Biochemist: The target is a recombinase zinc beta ribbon domain-containing protein from Micromonospora, possibly just one domain of it: MNEDDTGLWLLTDLARCTTCEQYLQPYAAAPCRRFYVCFCHEGLYDAQHLEALVVGFAAAYDRRTATTRPLITYQRWQESTRADLRQHLIRLVEQALVHGPESVELRWTHSGTSVLANQG

The starting minibinder is: GAEELRRRKERLADRFNGNFRRILEIRGLSLREDGTIPPDSPVQRRLAHLQSSMNIIVEDFEATSDPDRRRLVLELMRGVNRSIAPVLREAQ

In silico complex, binder last:
Amino acid sequence: MNEDDTGLWLLTDLARCTTCEQYLQPYAAAPCRRFYVCFCHEGLYDAQHLEALVVGFAAAYDRRTATTRPLITYQRWQESTRADLRQHLIRLVEQALVHGPESVELRWTHSGTSVLANQG
Amino acid sequence: GAEELRRRKERLADRFNGNFRRILEIRGLSLREDGTIPPDSPVQRRLAHLQSSMNIIVEDFEATSDPDRRRLVLELMRGVNRSIAPVLREAQ
């Protein structure tokens, strides 16, 4: 995927399969149906769901660890364009290790710590 | 050609359906009226995910005639089949 795109695929080069350790690849199955896929071991991960999970936990981390600039002034993640969201994710998330369709471990760029994000 | 790609798709779908049905048999699992698996246990949730993935991938195969796209879709079908095989082995 070209990095100059609108940011339609938020998790390119961030989301990895925990089994084979390869980056998940974007797969557009039909109009408005987007998935991240692992060719080695897994089926399809709904892209909107996975993206929402990662964005939600990243936004919570950003609020908890924000400095006075610029992360504090940009606390309304839901109002960002997808390109802005992509930039925020790249700054905060080193890797998103996908354990299953509703389970992602986020490793942060700042501290090297991680959090297991589950649907719950 | 195109007929070879279709035959490969049908073999991969049949293999998945066979493995899926066999797991249901061994574990005594039932489907809902709409053909889905109740999400009662981790194995049922895994099977539901694999079934949904295969259905989406097969639909994509049928929606395209581009042979390069079809080869990609066949690789995805192989991946889903690799994923269901250990579920069958564990059930046995």

Structural biologist: All structures and outcomes here are computed predictions, untested by experiment.

Biochemist: In binder helix 2, Arg46 forms a salt bridge with target Glu42; in helix 3, Leu76 rests on target Tyr27, Val37 and Phe39. Would you expect R46L with L76F to loosen the hold?

Structural biologist: Yes, the predicted hold loosens, and the binder has no reliable placement. Losing the charge pair or adding bulk could be responsible; this mutant cannot separate them.

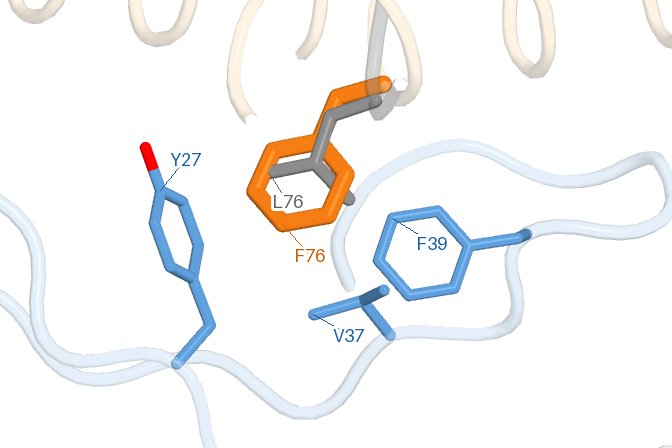
L76F beside target Tyr27, Val37 and Phe39, with the old side chain gray, the new one orange and target residues blue. The close-ups each come from a single predicted structure, whose polar contacts are dashed; the discussion ignores those that don't recur across predictions.

Biochemist: Binder Ile56, in helix 2, touches target Arg33, Phe35 and Leu44, while Val73, in helix 3, grazes target Tyr27. Suppose someone swapped in I56L and V73P. An upgrade?

Structural biologist: No, a predicted downgrade, with no trustworthy docking arrangement. Proline may disrupt helix 3, though the other replacement could contribute.

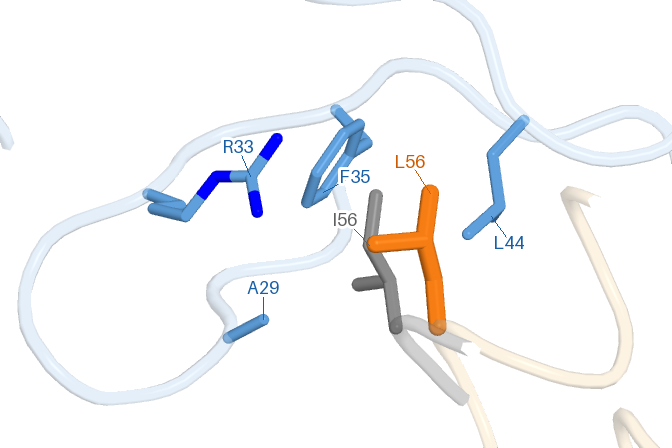
I56L with target Arg33, Phe35 and Leu44.

Biochemist: Binder Ile57, in helix 2, leans on target Leu44. I57M: keep or toss?

Structural biologist: Either; modelled binding is about the same, so Ile57 stays. Methionine also meets Leu44, apparently supplying an equivalent hydrophobic contact.

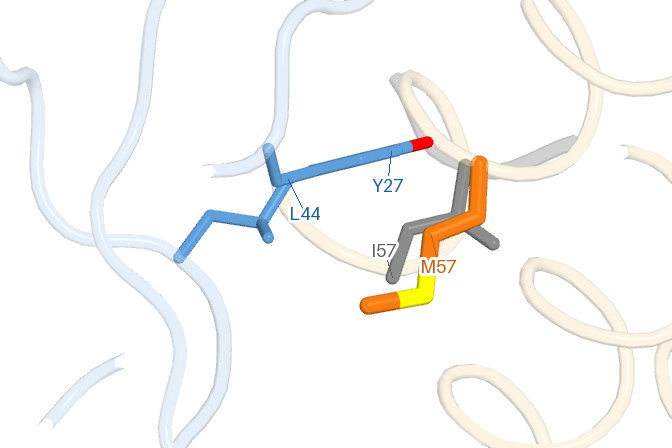
I57M with target Tyr27 and Leu44.

Biochemist: His49, in binder helix 2, touches target Gly43, Tyr45 and Pro101 and hydrogen-bonds to the Leu44 backbone. Would ordering H49F, plus L76Y against target Tyr27, Val37 and Phe39, give me a better binder?

Structural biologist: No, an equivalent one by prediction, so neither is adopted. Phe49 trades the hydrogen bond for packing against Leu44, Tyr76 keeps leucine's partners, and binder Ile56 loses target Arg33. Gains and losses may cancel.

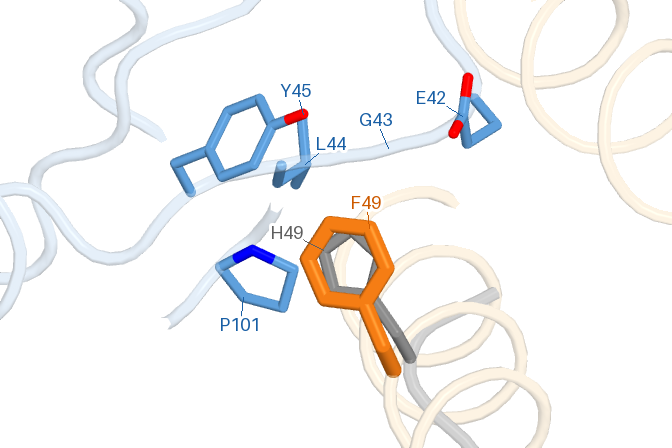
H49F with target Gly43, Leu44, Tyr45 and Pro101.

Biochemist: In binder helix 2, Ser53 touches target Leu44 and hydrogen-bonds to its backbone, and Glu59 pairs with target Arg33. Should S53Y with E59Q weaken the grip?

Structural biologist: Yes, the computed grip weakens, and the binder's position becomes uncertain. Tyrosine may not fit where serine did, and glutamine cannot form a salt bridge; either could matter.

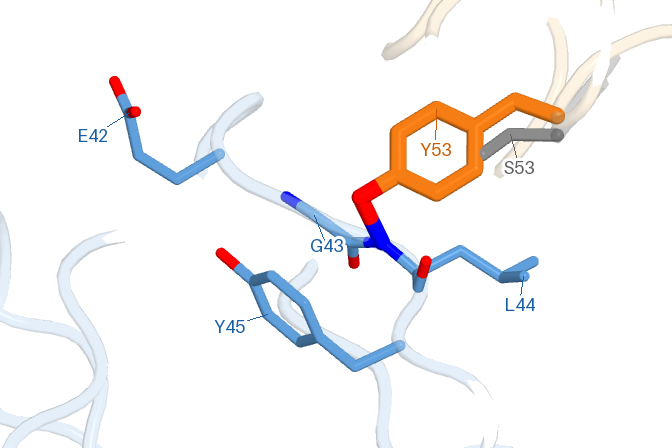
S53Y with target Gly43, Leu44 and Tyr45.

Biochemist: Back to binder Ile57, on target Leu44. Would I57L be an upgrade?

Structural biologist: Yes, a predicted upgrade, and it becomes the running best. Leu57 reaches target Tyr27 as well as Leu44. Binder Leu72 also gains Tyr27, while Asp60 stops packing against it. Branching farther from the backbone may help leucine span that hydrophobic patch.

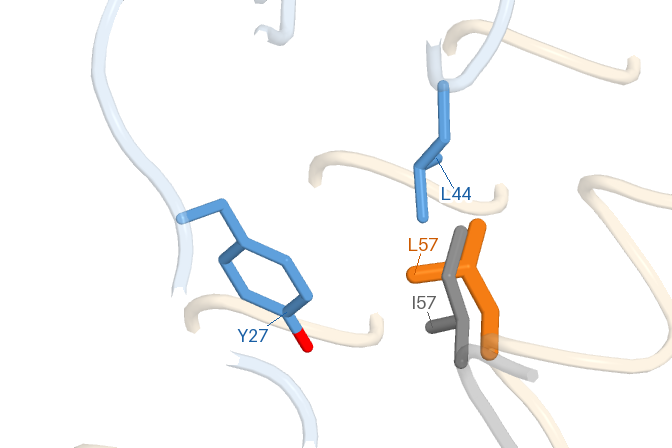
I57L with target Tyr27 and Leu44.

Biochemist: Leu50, in binder helix 2, has no lasting contact with the target. Keep or toss L50D?

Structural biologist: Either; predicted binding hardly moves, so Leu50 remains. Aspartate finds no steady partner either, which probably explains the tolerance, although binder Ser53 loses target Gly43 and Ser83 loses its hydrogen bond to the target's Glu42 backbone.

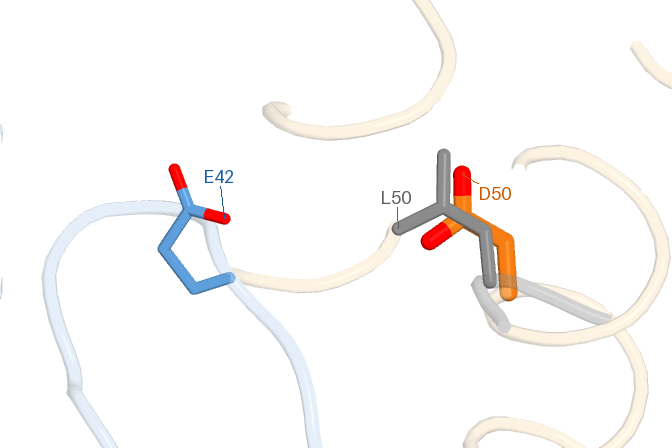
L50D near target Glu42.

Biochemist: Asp60, in binder helix 2, hydrogen-bonds to target Tyr27 and touches Ala29. Would ordering D60L get me something better?

Structural biologist: No, the prediction is comparable, and we retain Asp60. Leucine lies against both residues without the hydrogen bond. Binder Arg69 loses target Tyr27 and Ala28, while His49 bonds to the target's Leu44 backbone and Leu50 meets target Glu42. It looks like an even exchange.

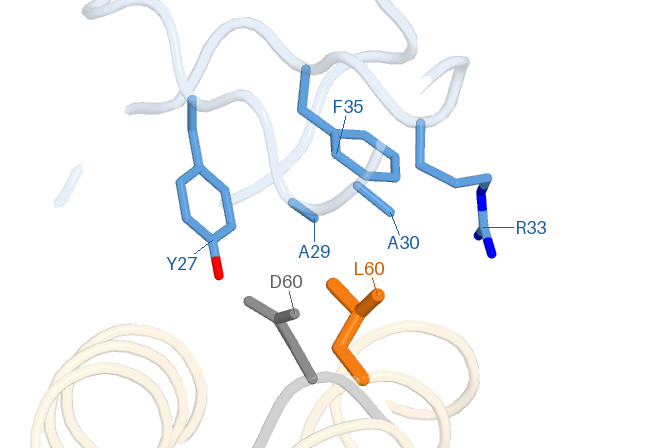
D60L with target Tyr27, Ala29 and Ala30.

Biochemist: In binder helix 3, Leu76 covers target Tyr27, Val37 and Phe39, and Ser83 hydrogen-bonds to the target's Glu42 backbone. Would L76F with S83T loosen the hold?

Structural biologist: Yes, it loosens in the model. Phe76 keeps the same partners, and Thr83 bonds to the target's His41 backbone instead. Binder His49 gains a hydrogen bond, but Ser53, Leu72 and Arg82 lose contacts with target Leu44, Tyr27 and Cys40, respectively. The added bulk, at either site, may shift the helix.

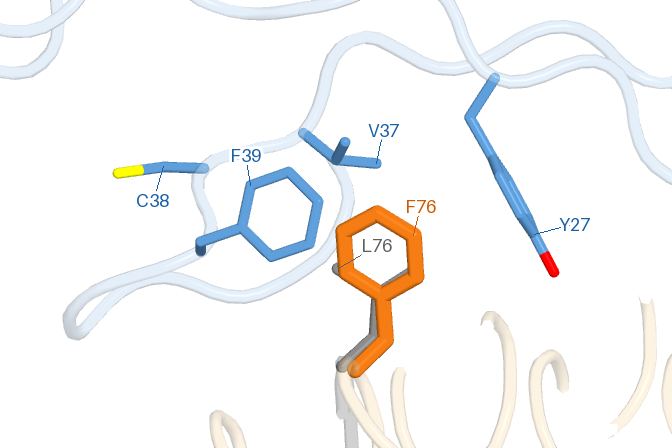
L76F with target Tyr27, Val37 and Phe39.

Biochemist: Lys9, in binder helix 1, makes no steady target contact, whereas His49 sits against target Leu44, Tyr45 and Pro101. Suppose we swapped in K9L and H49D. An upgrade?

Structural biologist: No, a computed downgrade. Neither new residue engages the target consistently. Binder Ser53 loses target Gly43, though Asp60 gains a bond to the target's Ala30 backbone. Short, charged aspartate probably suits that largely nonpolar patch poorly, but K9L cannot be excluded.

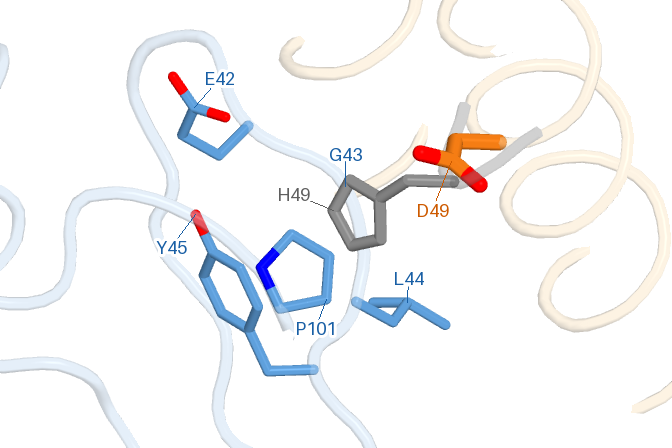
H49D with target Leu44, Tyr45 and Pro101.

Biochemist: Binder Val73 only brushes target Tyr27. V73L: keep or toss?

Structural biologist: Toss; predicted binding worsens sharply. Yet Leu73 now rests against Tyr27, and binder Ser83 gains packing with target His41. The contacts don't explain this loss.

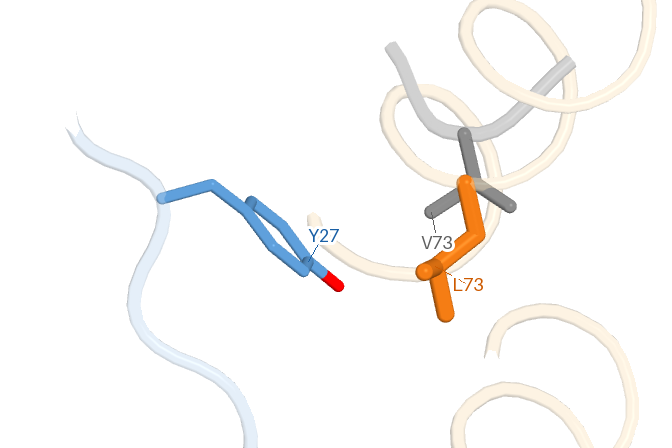
V73L with target Tyr27.

Biochemist: Binder Ser83 bonds to the backbone of target Glu42. Would ordering S83N give me a better binder?

Structural biologist: No, a worse one, as predicted. Asn83 touches target His41 and bonds to its backbone instead, and binder His49 gains a bond to target Leu44. Threonine also switched to His41, so small serine may fit this loop better.

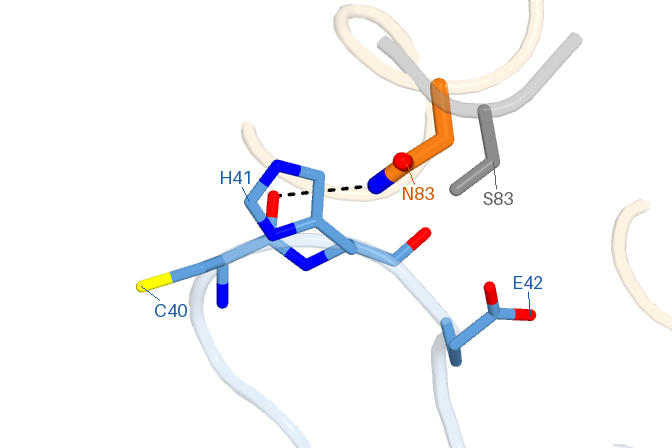
S83N with target Cys40, His41 and Glu42.

Biochemist: Binder His49 contacts target Leu44, Tyr45 and Pro101. Would you expect H49W to loosen the hold?

Structural biologist: No, the predicted hold tightens greatly, making this the running best. Trp49 keeps those partners, adds target Gly43 and hydrogen-bonds to the Leu44 backbone. Its indole likely succeeds by combining a broad surface with an NH donor, which phenylalanine lacks.

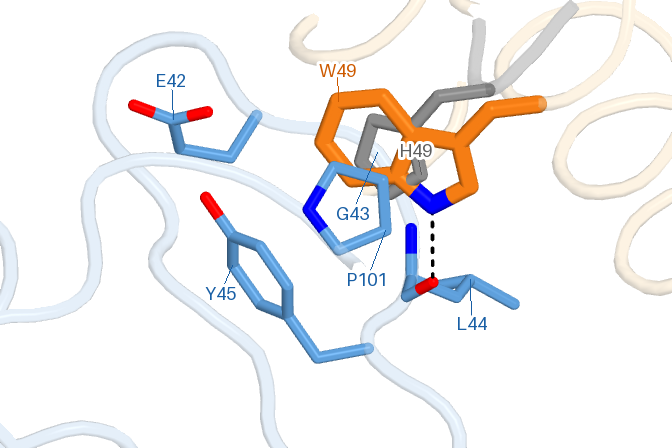
H49W with target Gly43, Leu44, Tyr45 and Pro101.

Biochemist: Binder Leu57 spans target Tyr27 and Leu44. Is reverting with L57I an upgrade?

Structural biologist: No, more of a wash in the prediction, so Leu57 stays. Isoleucine touches only Leu44. Binder Arg69 and Leu72 also lose Tyr27, while Asp60 shifts its packing from target Ala29 to Tyr27. Leucine's advantage may matter less once Trp49 is present.

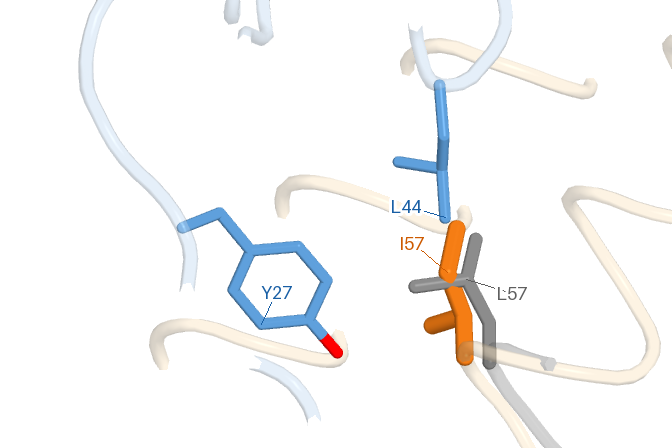
L57I with target Tyr27 and Leu44.

Biochemist: Binder Trp49 covers target Gly43, Leu44, Tyr45 and Pro101, with its backbone hydrogen bond, while Val80, in helix 3, skims target Glu42 and Gly43. W49A with V80A: keep or toss?

Structural biologist: Toss; modelled binding falls steeply, leaving no dependable bound arrangement. Removing the indole is the likely cause, although V80A may contribute.

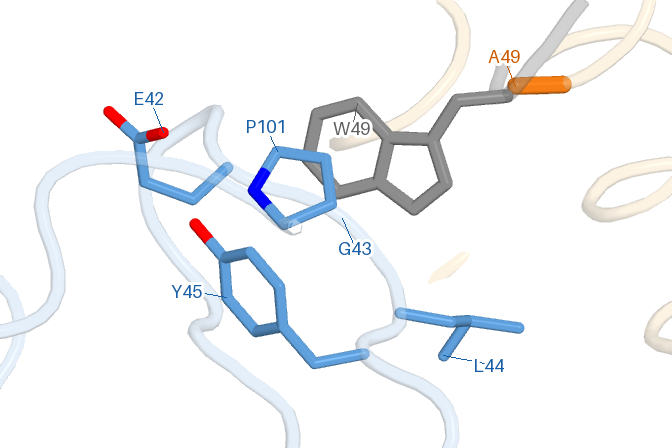
W49A with target Gly43, Leu44, Tyr45 and Pro101.

Biochemist: With binder Trp49 on that same patch, would ordering W49Q alone give me a better binder?

Structural biologist: No, a much worse one, by computation. Gln49 retains only target Pro101, and binder Ser53 loses target Gly43. Glutamine can donate hydrogen bonds but makes none here, suggesting that a donor needs the ring's packing too.

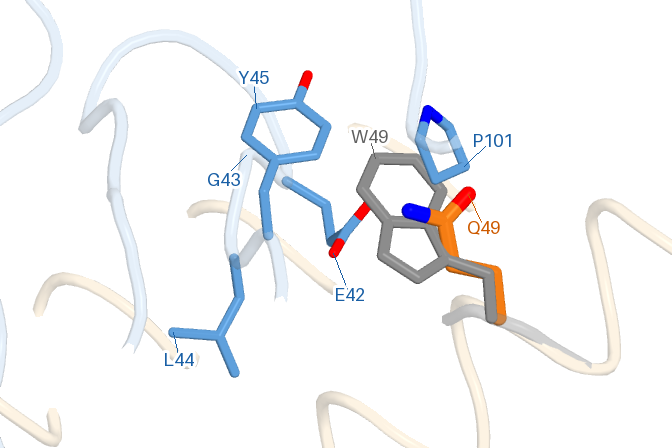
W49Q with target Leu44, Tyr45 and Pro101.

Biochemist: Binder Asp60 touches target Ala29 and hydrogen-bonds to Tyr27 and the Ala30 backbone. Should D60G weaken the grip?

Structural biologist: No, the expected grip is essentially unchanged, and Asp60 stays. Glycine merely grazes Tyr27. With leucine also tolerated, these hydrogen bonds seem to add little, perhaps because water substitutes readily.

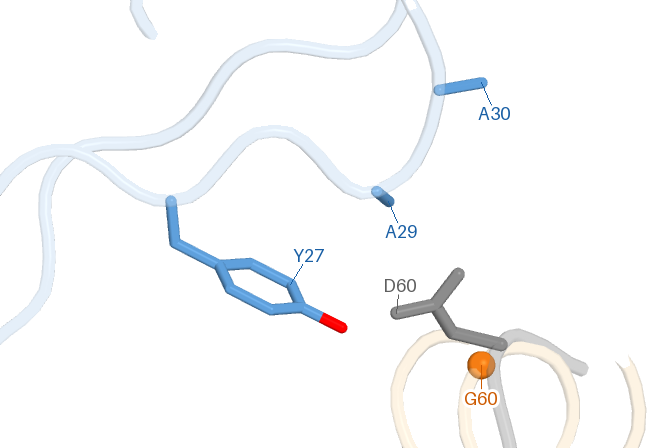
D60G with target Tyr27, Ala29 and Ala30.

Biochemist: In binder helix 3, Arg69 touches target Tyr27 and bonds to the Ala28 backbone, and Glu75 lies against target Phe39. Suppose someone swapped in R69H and E75K. An upgrade?

Structural biologist: Yes, a predicted upgrade, and both enter the running best. His69 keeps Tyr27 but loses the hydrogen bond, and Lys75 still meets Phe39. The contacts don't account for the gain, and neither replacement can be credited alone.

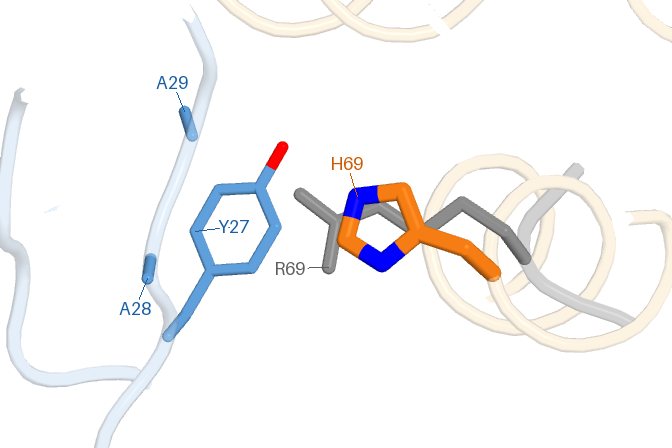
R69H with target Tyr27, Ala28 and Ala29.

Biochemist: Binder Trp49 now contacts target Glu42 through Tyr45, plus Pro101, and still bonds to the Leu44 backbone. W49L: keep or toss?

Structural biologist: Toss; predicted binding drops markedly. Leu49 reaches only target Gly43 and Tyr45, with no hydrogen bond. Binder Ser53 loses Gly43, and Arg82 loses its bond to the target's Cys40 backbone. Hydrophobicity alone appears insufficient.

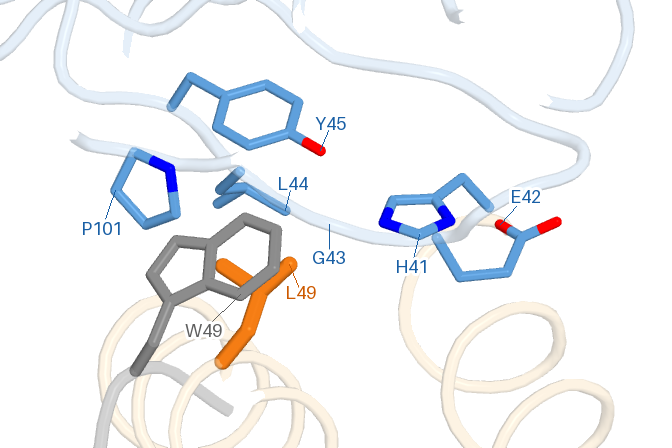
W49L with target Gly43, Leu44, Tyr45 and Pro101.

Biochemist: Which design is best overall?

Structural biologist: The one carrying H49W, I57L, R69H and E75K, with a confidently modelled interface and far better predicted binding than the start: GAEELRRRKERLADRFNGNFRRILEIRGLSLREDGTIPPDSPVQRRLAWLQSSMNILVEDFEATSDPDHRRLVLKLMRGVNRSIAPVLREAQ

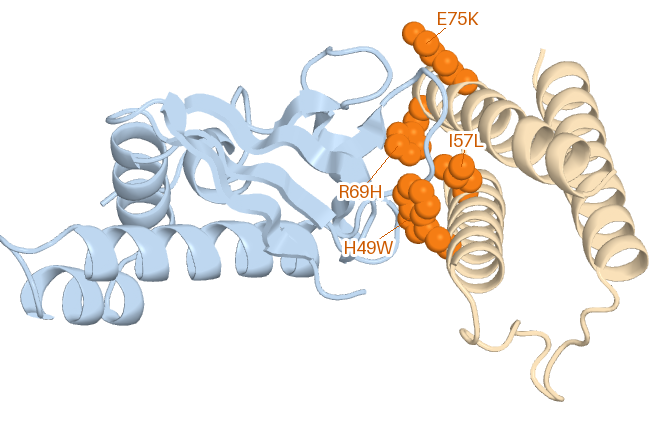
The final complex, with the target pale blue, the binder pale orange and side chains that differ from the start as orange spheres.

Biochemist: So what does this target want from a binder?

Structural biologist: Above all, the predictions favor tryptophan at binder position 49, covering the target's Glu42–Tyr45 loop and Pro101 while bonding to the Leu44 backbone. The best model also has hydrophobic Ile56 and Leu57 around target Leu44, and Leu72 and Leu76 over target Tyr27 and Phe39, with His69 and Lys75, favored as a pair, alongside. Binder Ser53, Arg82 and Ser83 supply hydrogen bonds to the target's loop backbone. Positions 50 and 60 look tolerant, and 57 accepts several hydrophobic shapes.

The predictions argue against smaller side chains such as glutamine or leucine in place of Trp49, leucine at 73 and asparagine at 83. Proline in helix 3, bulk at 53 and removal of the starting salt bridges are suspect too, though each appears only in combination.